Researcher: Which surface does the nanobody cover on this target, a response regulator receiver protein from Geobacteraceae?

The target sequence is: MKKQRILVIDDDQTITTLLEGILEWAGFEVCLAGNAAEANKYIWDGVKPALIILDVMMPFLSGEKVAEIYKSNEATRDIPILYASAKSEGELQALVELTGACGYLQKPFGASRVVAAVRKILG

The starting nanobody is: QLQLVESGGGLVQAGGSMRLSCAASGTITPDIMGWHRQAPGKQRELVAKIEDGRTDYDDSVKGRFTISRDNTKNTVYLQMNSLKVEDTAVYYCAAFYYSSAIREYWGQGTQVTVSS

Co-folded model of the target and the binder:
């Protein structure tokens, strides 16, 4: 059985390193990108990820805009999106509803919350 | 396949006005154009963007700055009025293209200095 691939888009290397360790331990294949442009190779150059974990507060193109772009494109609209952000739960819930994301992880988070959120989306 | 060239920066007195221009040249037409700025010791932040006639501004510049785009010249402008010392920064033109993969382009930056 091939491991499900999770793409993490976050400009904070501490966060991407943490998520990689947690999710690889939980049995997922993890790809890391610091922004949407770096993510292109994991989306367009092979097998698409089963899930994108997406930082909201990125310096050039915000996560909610990236989510909007992916949801508007037929090639990417079916990839589930899980936000990861320090924004308040109310702000994150509003973004989920606005963009059609599957949920959110509020920073800071621990391993159990990360794995539970991902399993809820992927099984 | 896209180059961005900023112009119009320089020194201006507080309360004054300045207009930045950014010409895009190349084989594609960007979906979004806009401006970011970076003050010394701070992170680069969005100032204003325009997509298909829709504009968005950082709260710190609303009512003072206006972004506009001339599609016949493929040029974006930032009109900056009521300038404050806090607006001092390097201003970067930015453009996005996302008809397929998301692509980002940046200009070299232009210095805006607001003196009291």
């Amino acid at each position: 059985m091939k491991k499900q691939r999770i793409l993490v888009i976050d400009d904070d290397q501490t966060i991407t390193t943490l998520l990689e360790g947690i999710l690889e331990w939980a049995g997922f294949e993890v790809c890391l990108a610091g922004n949407a442009a770096e993510a292109n190779k994991y989306i367009w150059d092979g097998v698409k990820p089963a899930l994108i974990i997406l930082d909201v507060m990125m310096p050039f193109l915000s996560g909610e805009k990236v989510a909007e772009i992916y949801k508007s494109n037929e090639a990417t609209r079916d990839i589930p999106i899980l936000y990861a952000s320090a924004k308040s739960e109310g702000e994150l819930q509003a973004l989920v509803e606005l963009t059609g994301a599957c949920g959110y992880l509020q920073k800071p988070f621990g391993a159990s919350r990360v794995v539970a959120a991902v399993r809820k989306i992927l099984g | 396949q896209l180059q961005l060239v900023e112009s119009g920066g320089g020194l201006v007195q507080a309360g004054g006005s300045m207009r930045l221009s950014c010409a895009a040249s190349g084989t594609i037409t960007p979906d979004i154009m806009g401006w970011h700025r970076q003050a010394p010791g701070k992170q680069r932040e969005l100032v204003a963007k325009i997509e298909d006639g829709r504009t968005d501004y950082d709260d710190s510049v609303k009512g003072r700055f206006t972004i506009s785009r001339d599609n016949t010249k493929n040029t974006v402008y930032l009109q900056m009025n009521s300038l404050k010392v806090e607006d001092t920064a390097v201003y970067y033109c930015a453009a996005f293209y996302y008809s397929s993969a998301i692509r980002e382009y940046w200009g070299q930056g232009t210095q805006v200095t607001v003196s009291s």

Modeller: It covers target loop residues F60 and L61 and a helical surface that includes A36, N40, W44, K65, I69 and Y70. All structures are computed, and every effect comes from a model's rating of the predicted interface, with nothing measured. Numbering runs sequentially along each chain, without an antibody scheme.

Researcher: The binder's F96, in CDR3, rests against target F60 and L61. Does F96Y damage binding?

Modeller: It doesn't; predicted binding improves, and the swap is kept. Tyrosine meets the same two residues, so the contacts don't reveal what its hydroxyl adds.

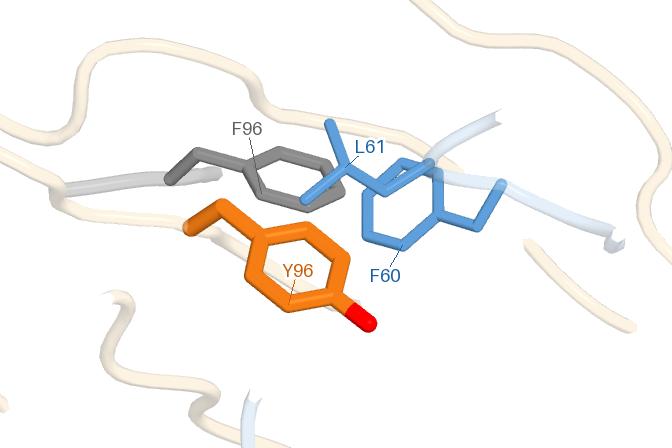
F96Y beside target F60 and L61, with the old side chain gray, the new one orange and target residues blue. The close-ups each come from a single predicted structure, whose polar contacts are dashed; the text follows the consensus of the predictions, so the two can differ.

Researcher: What would you expect from Y96R, replacing that ring against target F60 and L61?

Modeller: Expect much weaker binding. The candidate has no reliable placement on the target, probably because a positive charge is costly to bury against two nonpolar side chains.

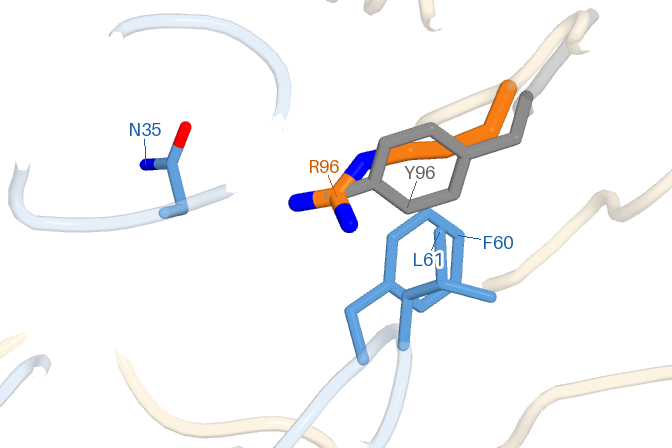
Y96R with target N35, F60 and L61.

Researcher: In CDR3, I102 touches target A36, L61, I69 and Y70, with a backbone hydrogen bond to N40. True or false: I102Q would outperform the best design so far.

Modeller: False; it is predicted to fall far short, and no dependable bound arrangement emerges. Glutamine's polar amide likely suits this largely hydrophobic site poorly.

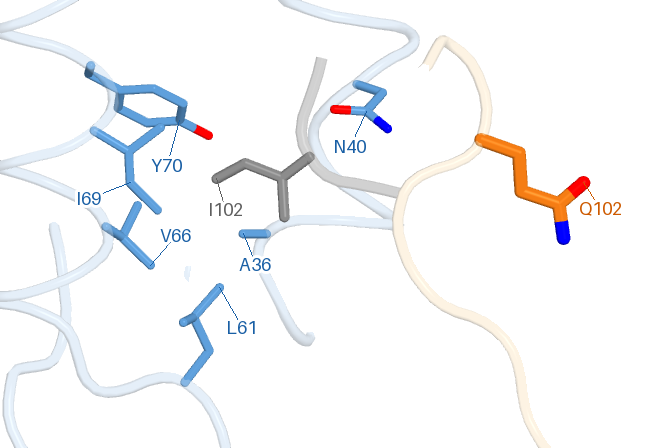
I102Q laid onto the earlier design's pose, with target A36, N40, I69 and Y70.

Researcher: G34, in CDR1, only grazes target F60. How does G34P alter the interaction?

Modeller: Its predicted strength is about the same, so glycine stays. Proline makes no lasting contact. Binder I32, L46 and K49 lose interactions with target F60, while binder R44, S99 and A101 gain them with target F60, N73 and N40, respectively. These shifts may cancel.

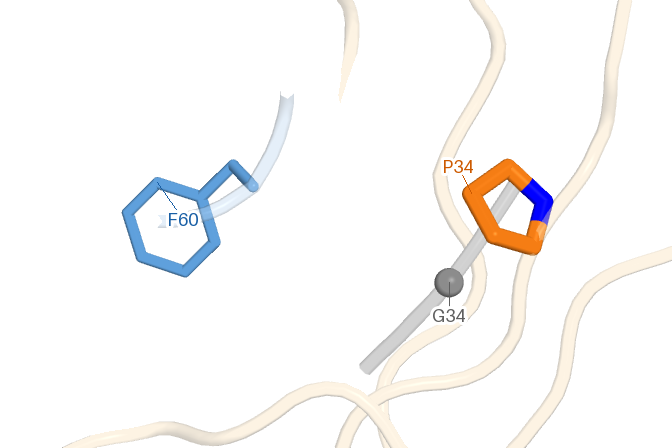
G34P beside target F60.

Researcher: Describe the change in predicted affinity from I102A, which shortens the binder side chain lying among target A36, L61, I69 and Y70.

Modeller: Predicted affinity falls sharply, and the binder's placement becomes uncertain. Being nonpolar is apparently not enough here; the site seems to need isoleucine's bulk as well.

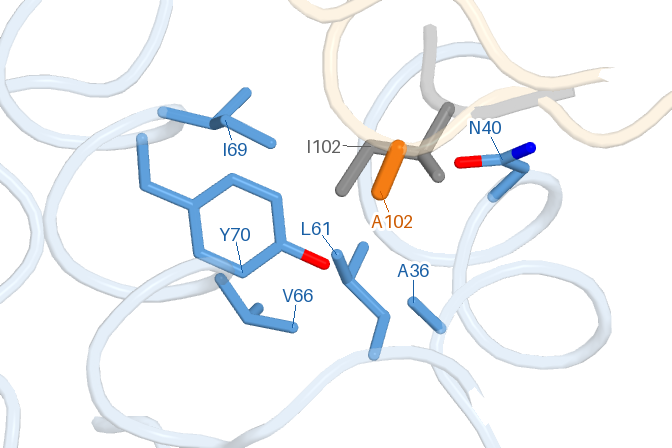
I102A among target A36, L61, I69 and Y70.

Researcher: Y98, in CDR3, lies against target K65 and I69. Might Y98L bind more poorly?

Modeller: Yes, poorer binding is expected. Leucine keeps target I69 but exchanges K65 for L61. A broad ring may cover this helical surface better than a branched chain.

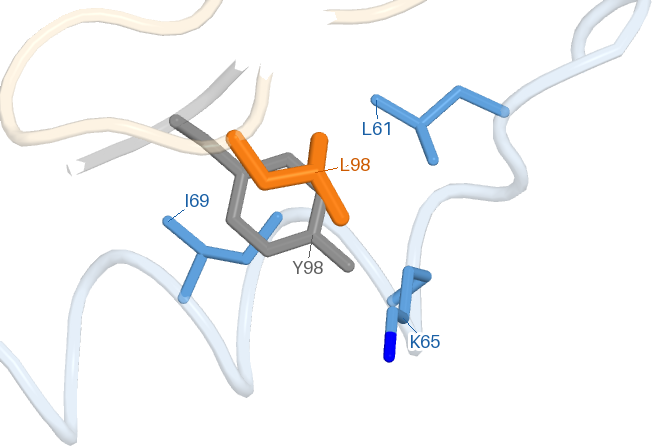
Y98L with target L61, K65 and I69.

Researcher: A94, in CDR3, touches target F60. Assess whether A94L harms binding.

Modeller: It doesn't; modelled binding improves, and A94L joins F96Y in the best design so far. Leucine still meets target F60, although binder I32 and K49 stop resting on it. The larger hydrophobic side chain plausibly fills the space beside that ring more fully.

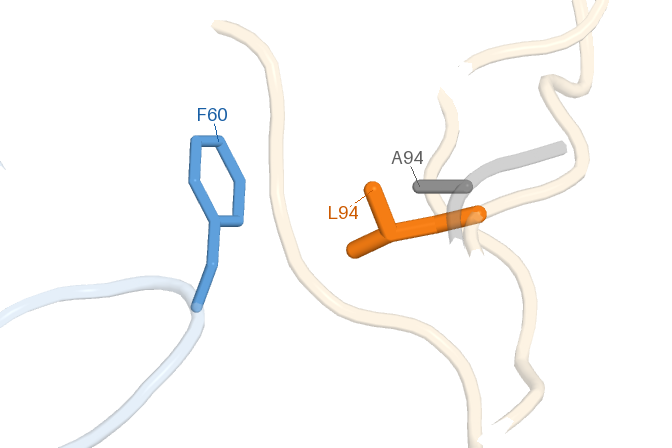
A94L next to target F60.

Researcher: Binder Y96 still contacts target F60 and L61. What would you expect from Y96L?

Modeller: Weaker binding, most likely. Leucine holds on to target L61 but loses F60, perhaps because its branched shape fits poorly against the ring.

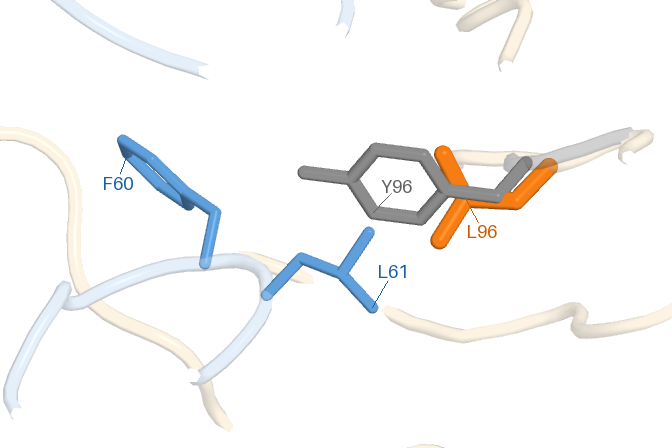
Y96L with target F60 and L61.

Researcher: True or false: Y96A, removing the same ring from target F60 and L61, would beat the best design so far.

Modeller: False; the two roughly tie in the prediction, and tyrosine stays. Alanine touches both target residues. Binder E104 now reaches both too, and binder I32 gains target F60 while binder H36 loses it. Neighbours may compensate around a small residue, so a ring here seems dispensable.

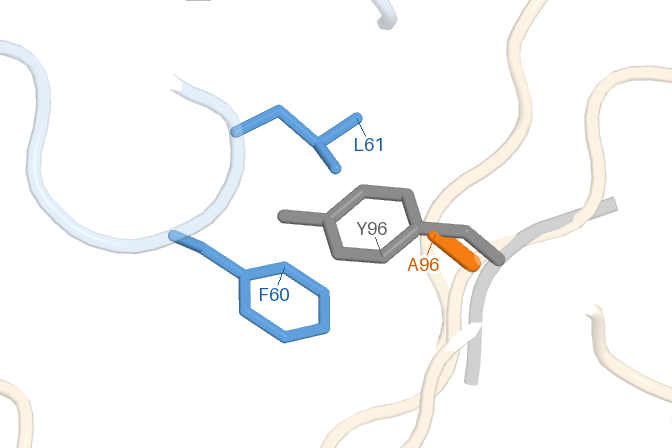
Y96A beside target F60 and L61.

Researcher: E51, in CDR2, forms a salt bridge with target K65. How does E51A affect the interaction?

Modeller: The modelled interaction is diminished. Alanine has no stable contact with the target, which suggests that pairing a negative charge with the lysine is worthwhile.

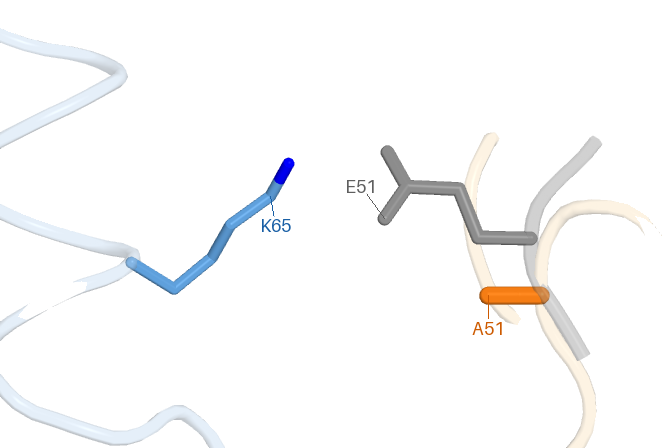
E51A with target K65.

Researcher: Binder Y98 leans on target K65 and I69. What happens to predicted affinity with Y98D?

Modeller: It drops steeply. Aspartate finds no consistent partner, despite the nearby lysine. Binder Y96 reaches target I69, and binder I32 and K49 replace H36 against target F60. A short, charged side chain probably cannot stand in for the ring's nonpolar surface.

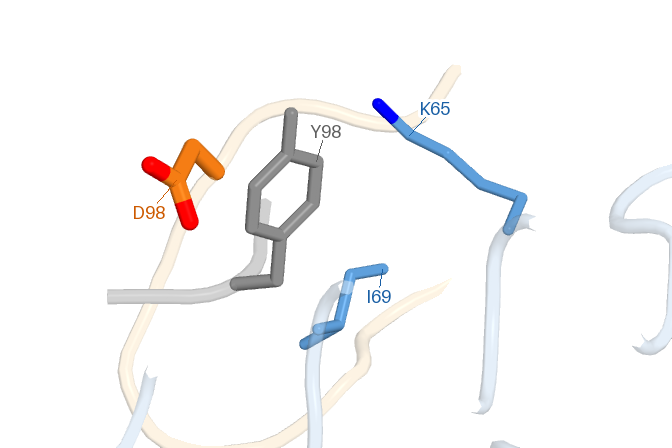
Y98D with target K65 and I69.

Researcher: Might Y98V, at that same contact with target K65 and I69, bind less well?

Modeller: Yes, weaker binding is expected. Valine retains only target I69, although binder I32 and K49 gain target F60 and binder S100 makes a backbone hydrogen bond to target N73. Like leucine, it costs less than aspartate, suggesting that both hydrophobicity and reach matter.

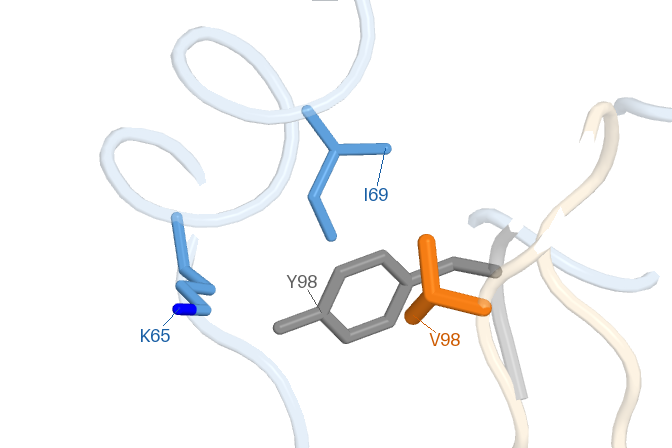
Y98V beside target K65 and I69.

Researcher: Binder G34 has no steady partner in the best design so far. Does G34Q damage binding?

Modeller: It doesn't; predicted binding improves greatly, and the swap is carried forward with F96Y+A94L. Glutamine forms a hydrogen bond to the backbone of target F60. Its long side chain and terminal amide likely supply a polar anchor that neither glycine nor proline can offer.

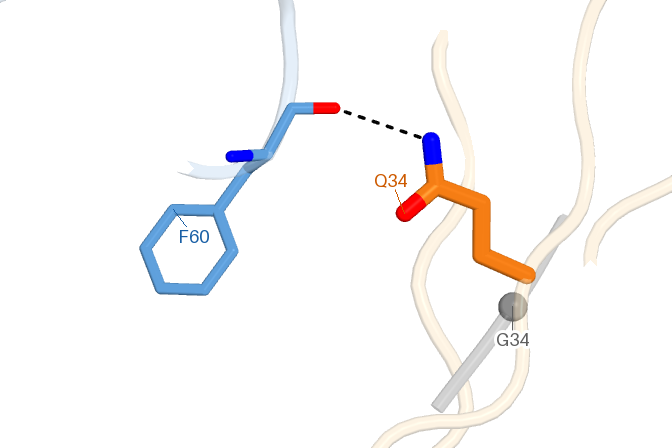
G34Q next to target F60.

Researcher: A101, in CDR3, sits against target N40 and W44. What would you expect from A101L?

Modeller: Expect far weaker binding. Leucine touches target W44 and Y70 and has a backbone hydrogen bond to N40, but binder S100 loses target W44. The added bulk may push the loop out of a close fit.

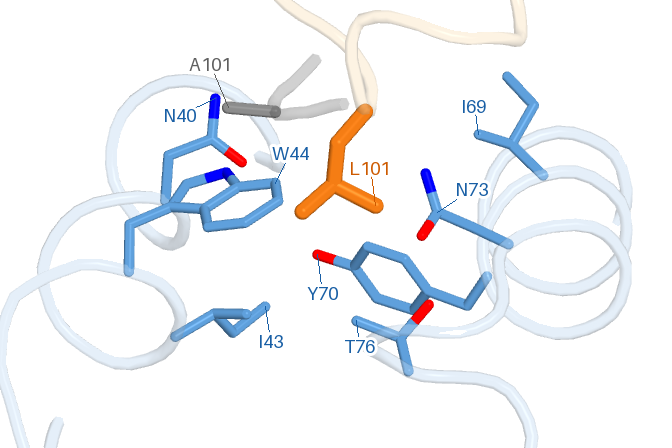
A101L among target N40, W44 and Y70.

Researcher: Binder I102 now nestles among target A36, V66, I69 and Y70, keeping its backbone bond to N40. True or false: with A94L+G34Q present, I102A would outperform the best design so far.

Modeller: False; it is again predicted to do far worse, with no trustworthy pose. The gains around target F60 apparently cannot make up for underfilling this site.

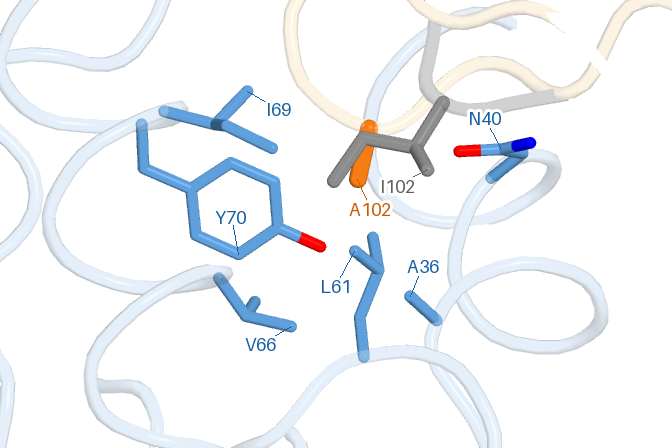
I102A with target A36, V66, I69 and Y70.

Researcher: I32, in CDR1, now rests on target K65. State how I32E alters the interaction.

Modeller: The computed interaction weakens. Glutamate only brushes the lysine and forms no salt bridge. Binder Y98 gains target L61 and K65, but binder L94 and S100 lose target F60 and W44, respectively. Nonpolar contact with the lysine's stem may be worth more here than an opposite charge.

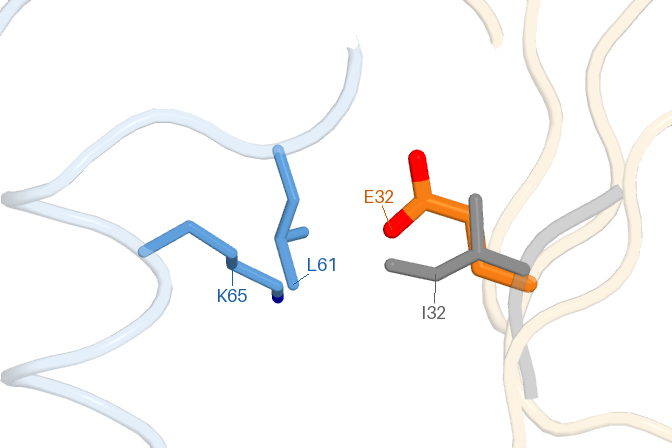
I32E beside target L61 and K65.

Researcher: S99, in CDR3, makes glancing contact with target N73. Describe the change in predicted affinity from S99G.

Modeller: Predicted affinity holds steady, and serine is retained. Glycine's contact is just as faint, so this side chain probably contributes little.

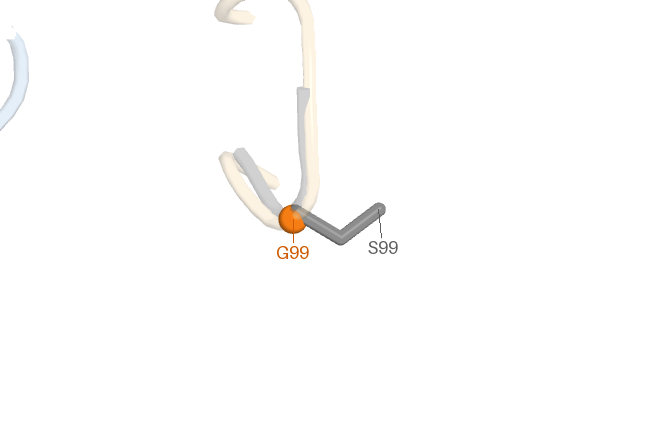
S99G, with no target residue close enough to be drawn.

Researcher: Might A101V, where the binder's alanine meets target N40 and W44, bind more poorly?

Modeller: Yes, much poorer binding is expected. Valine keeps both contacts and binder Y98 gains target K65, but binder S100 loses target W44, and binder R54 brings its positive charge near target K65. As with leucine, crowding is plausible, perhaps compounded here by repulsion.

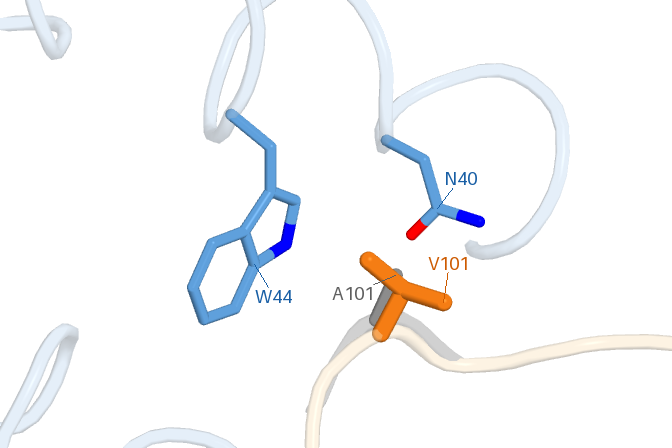
A101V with target N40 and W44.

Researcher: Assess whether A101G, removing the methyl group that touches target N40 and W44, damages binding.

Modeller: It does; predicted binding suffers, though less than with the larger residues. Glycine scarcely reaches either partner, and binder S100 again loses target W44, while binder I102 gains target L61. Alanine's methyl seems to fill a small space, and may also steady the loop.

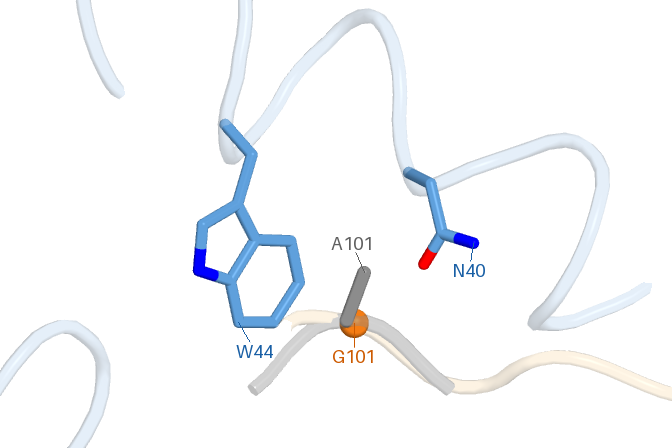
A101G beside target N40 and W44.

Researcher: Which candidate ranks highest overall?

Modeller: The one carrying G34Q+A94L+F96Y. It is predicted to bind far better than the starting nanobody, and its interface is modelled with confidence.

Its sequence is: QLQLVESGGGLVQAGGSMRLSCAASGTITPDIMQWHRQAPGKQRELVAKIEDGRTDYDDSVKGRFTISRDNTKNTVYLQMNSLKVEDTAVYYCLAYYYSSAIREYWGQGTQVTVSS

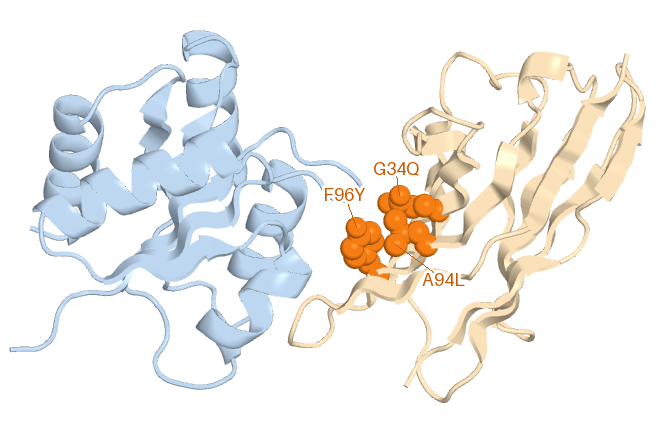
The whole final complex, with the target pale blue, the binder pale orange and side chains that differ from the start as orange spheres.

Researcher: What does this target want from a binder?

Modeller: The predictions favor close packing in two areas, supported by well-placed polar groups. The first is around target F60, which is surrounded by binder L94 and Y96 and framework residues H36 and W106, while binder Q34 bonds to its backbone. Leucine is preferred to alanine at binder position 94. At 96, tyrosine beats phenylalanine and leucine, although alanine does about as well.

The second is the target's helical surface. There the predictions favor a bulky hydrophobic isoleucine at binder position 102, an alanine at 101 against target N40 and W44, and a tyrosine ring at 98 over target I69. Target K65 is best served by a salt bridge from binder E51 and nonpolar contact from binder I32. Binder position 99 tolerates losing its side chain.

In the binder, the predictions argue most strongly against arginine at 96, aspartate at 98, a small or polar residue at 102, and extra bulk at 101. They also discourage adding an acidic residue merely because target K65 is near: the charge appears useful at binder position 51, where it forms a salt bridge, but not at 32 or 98, where it replaces packing.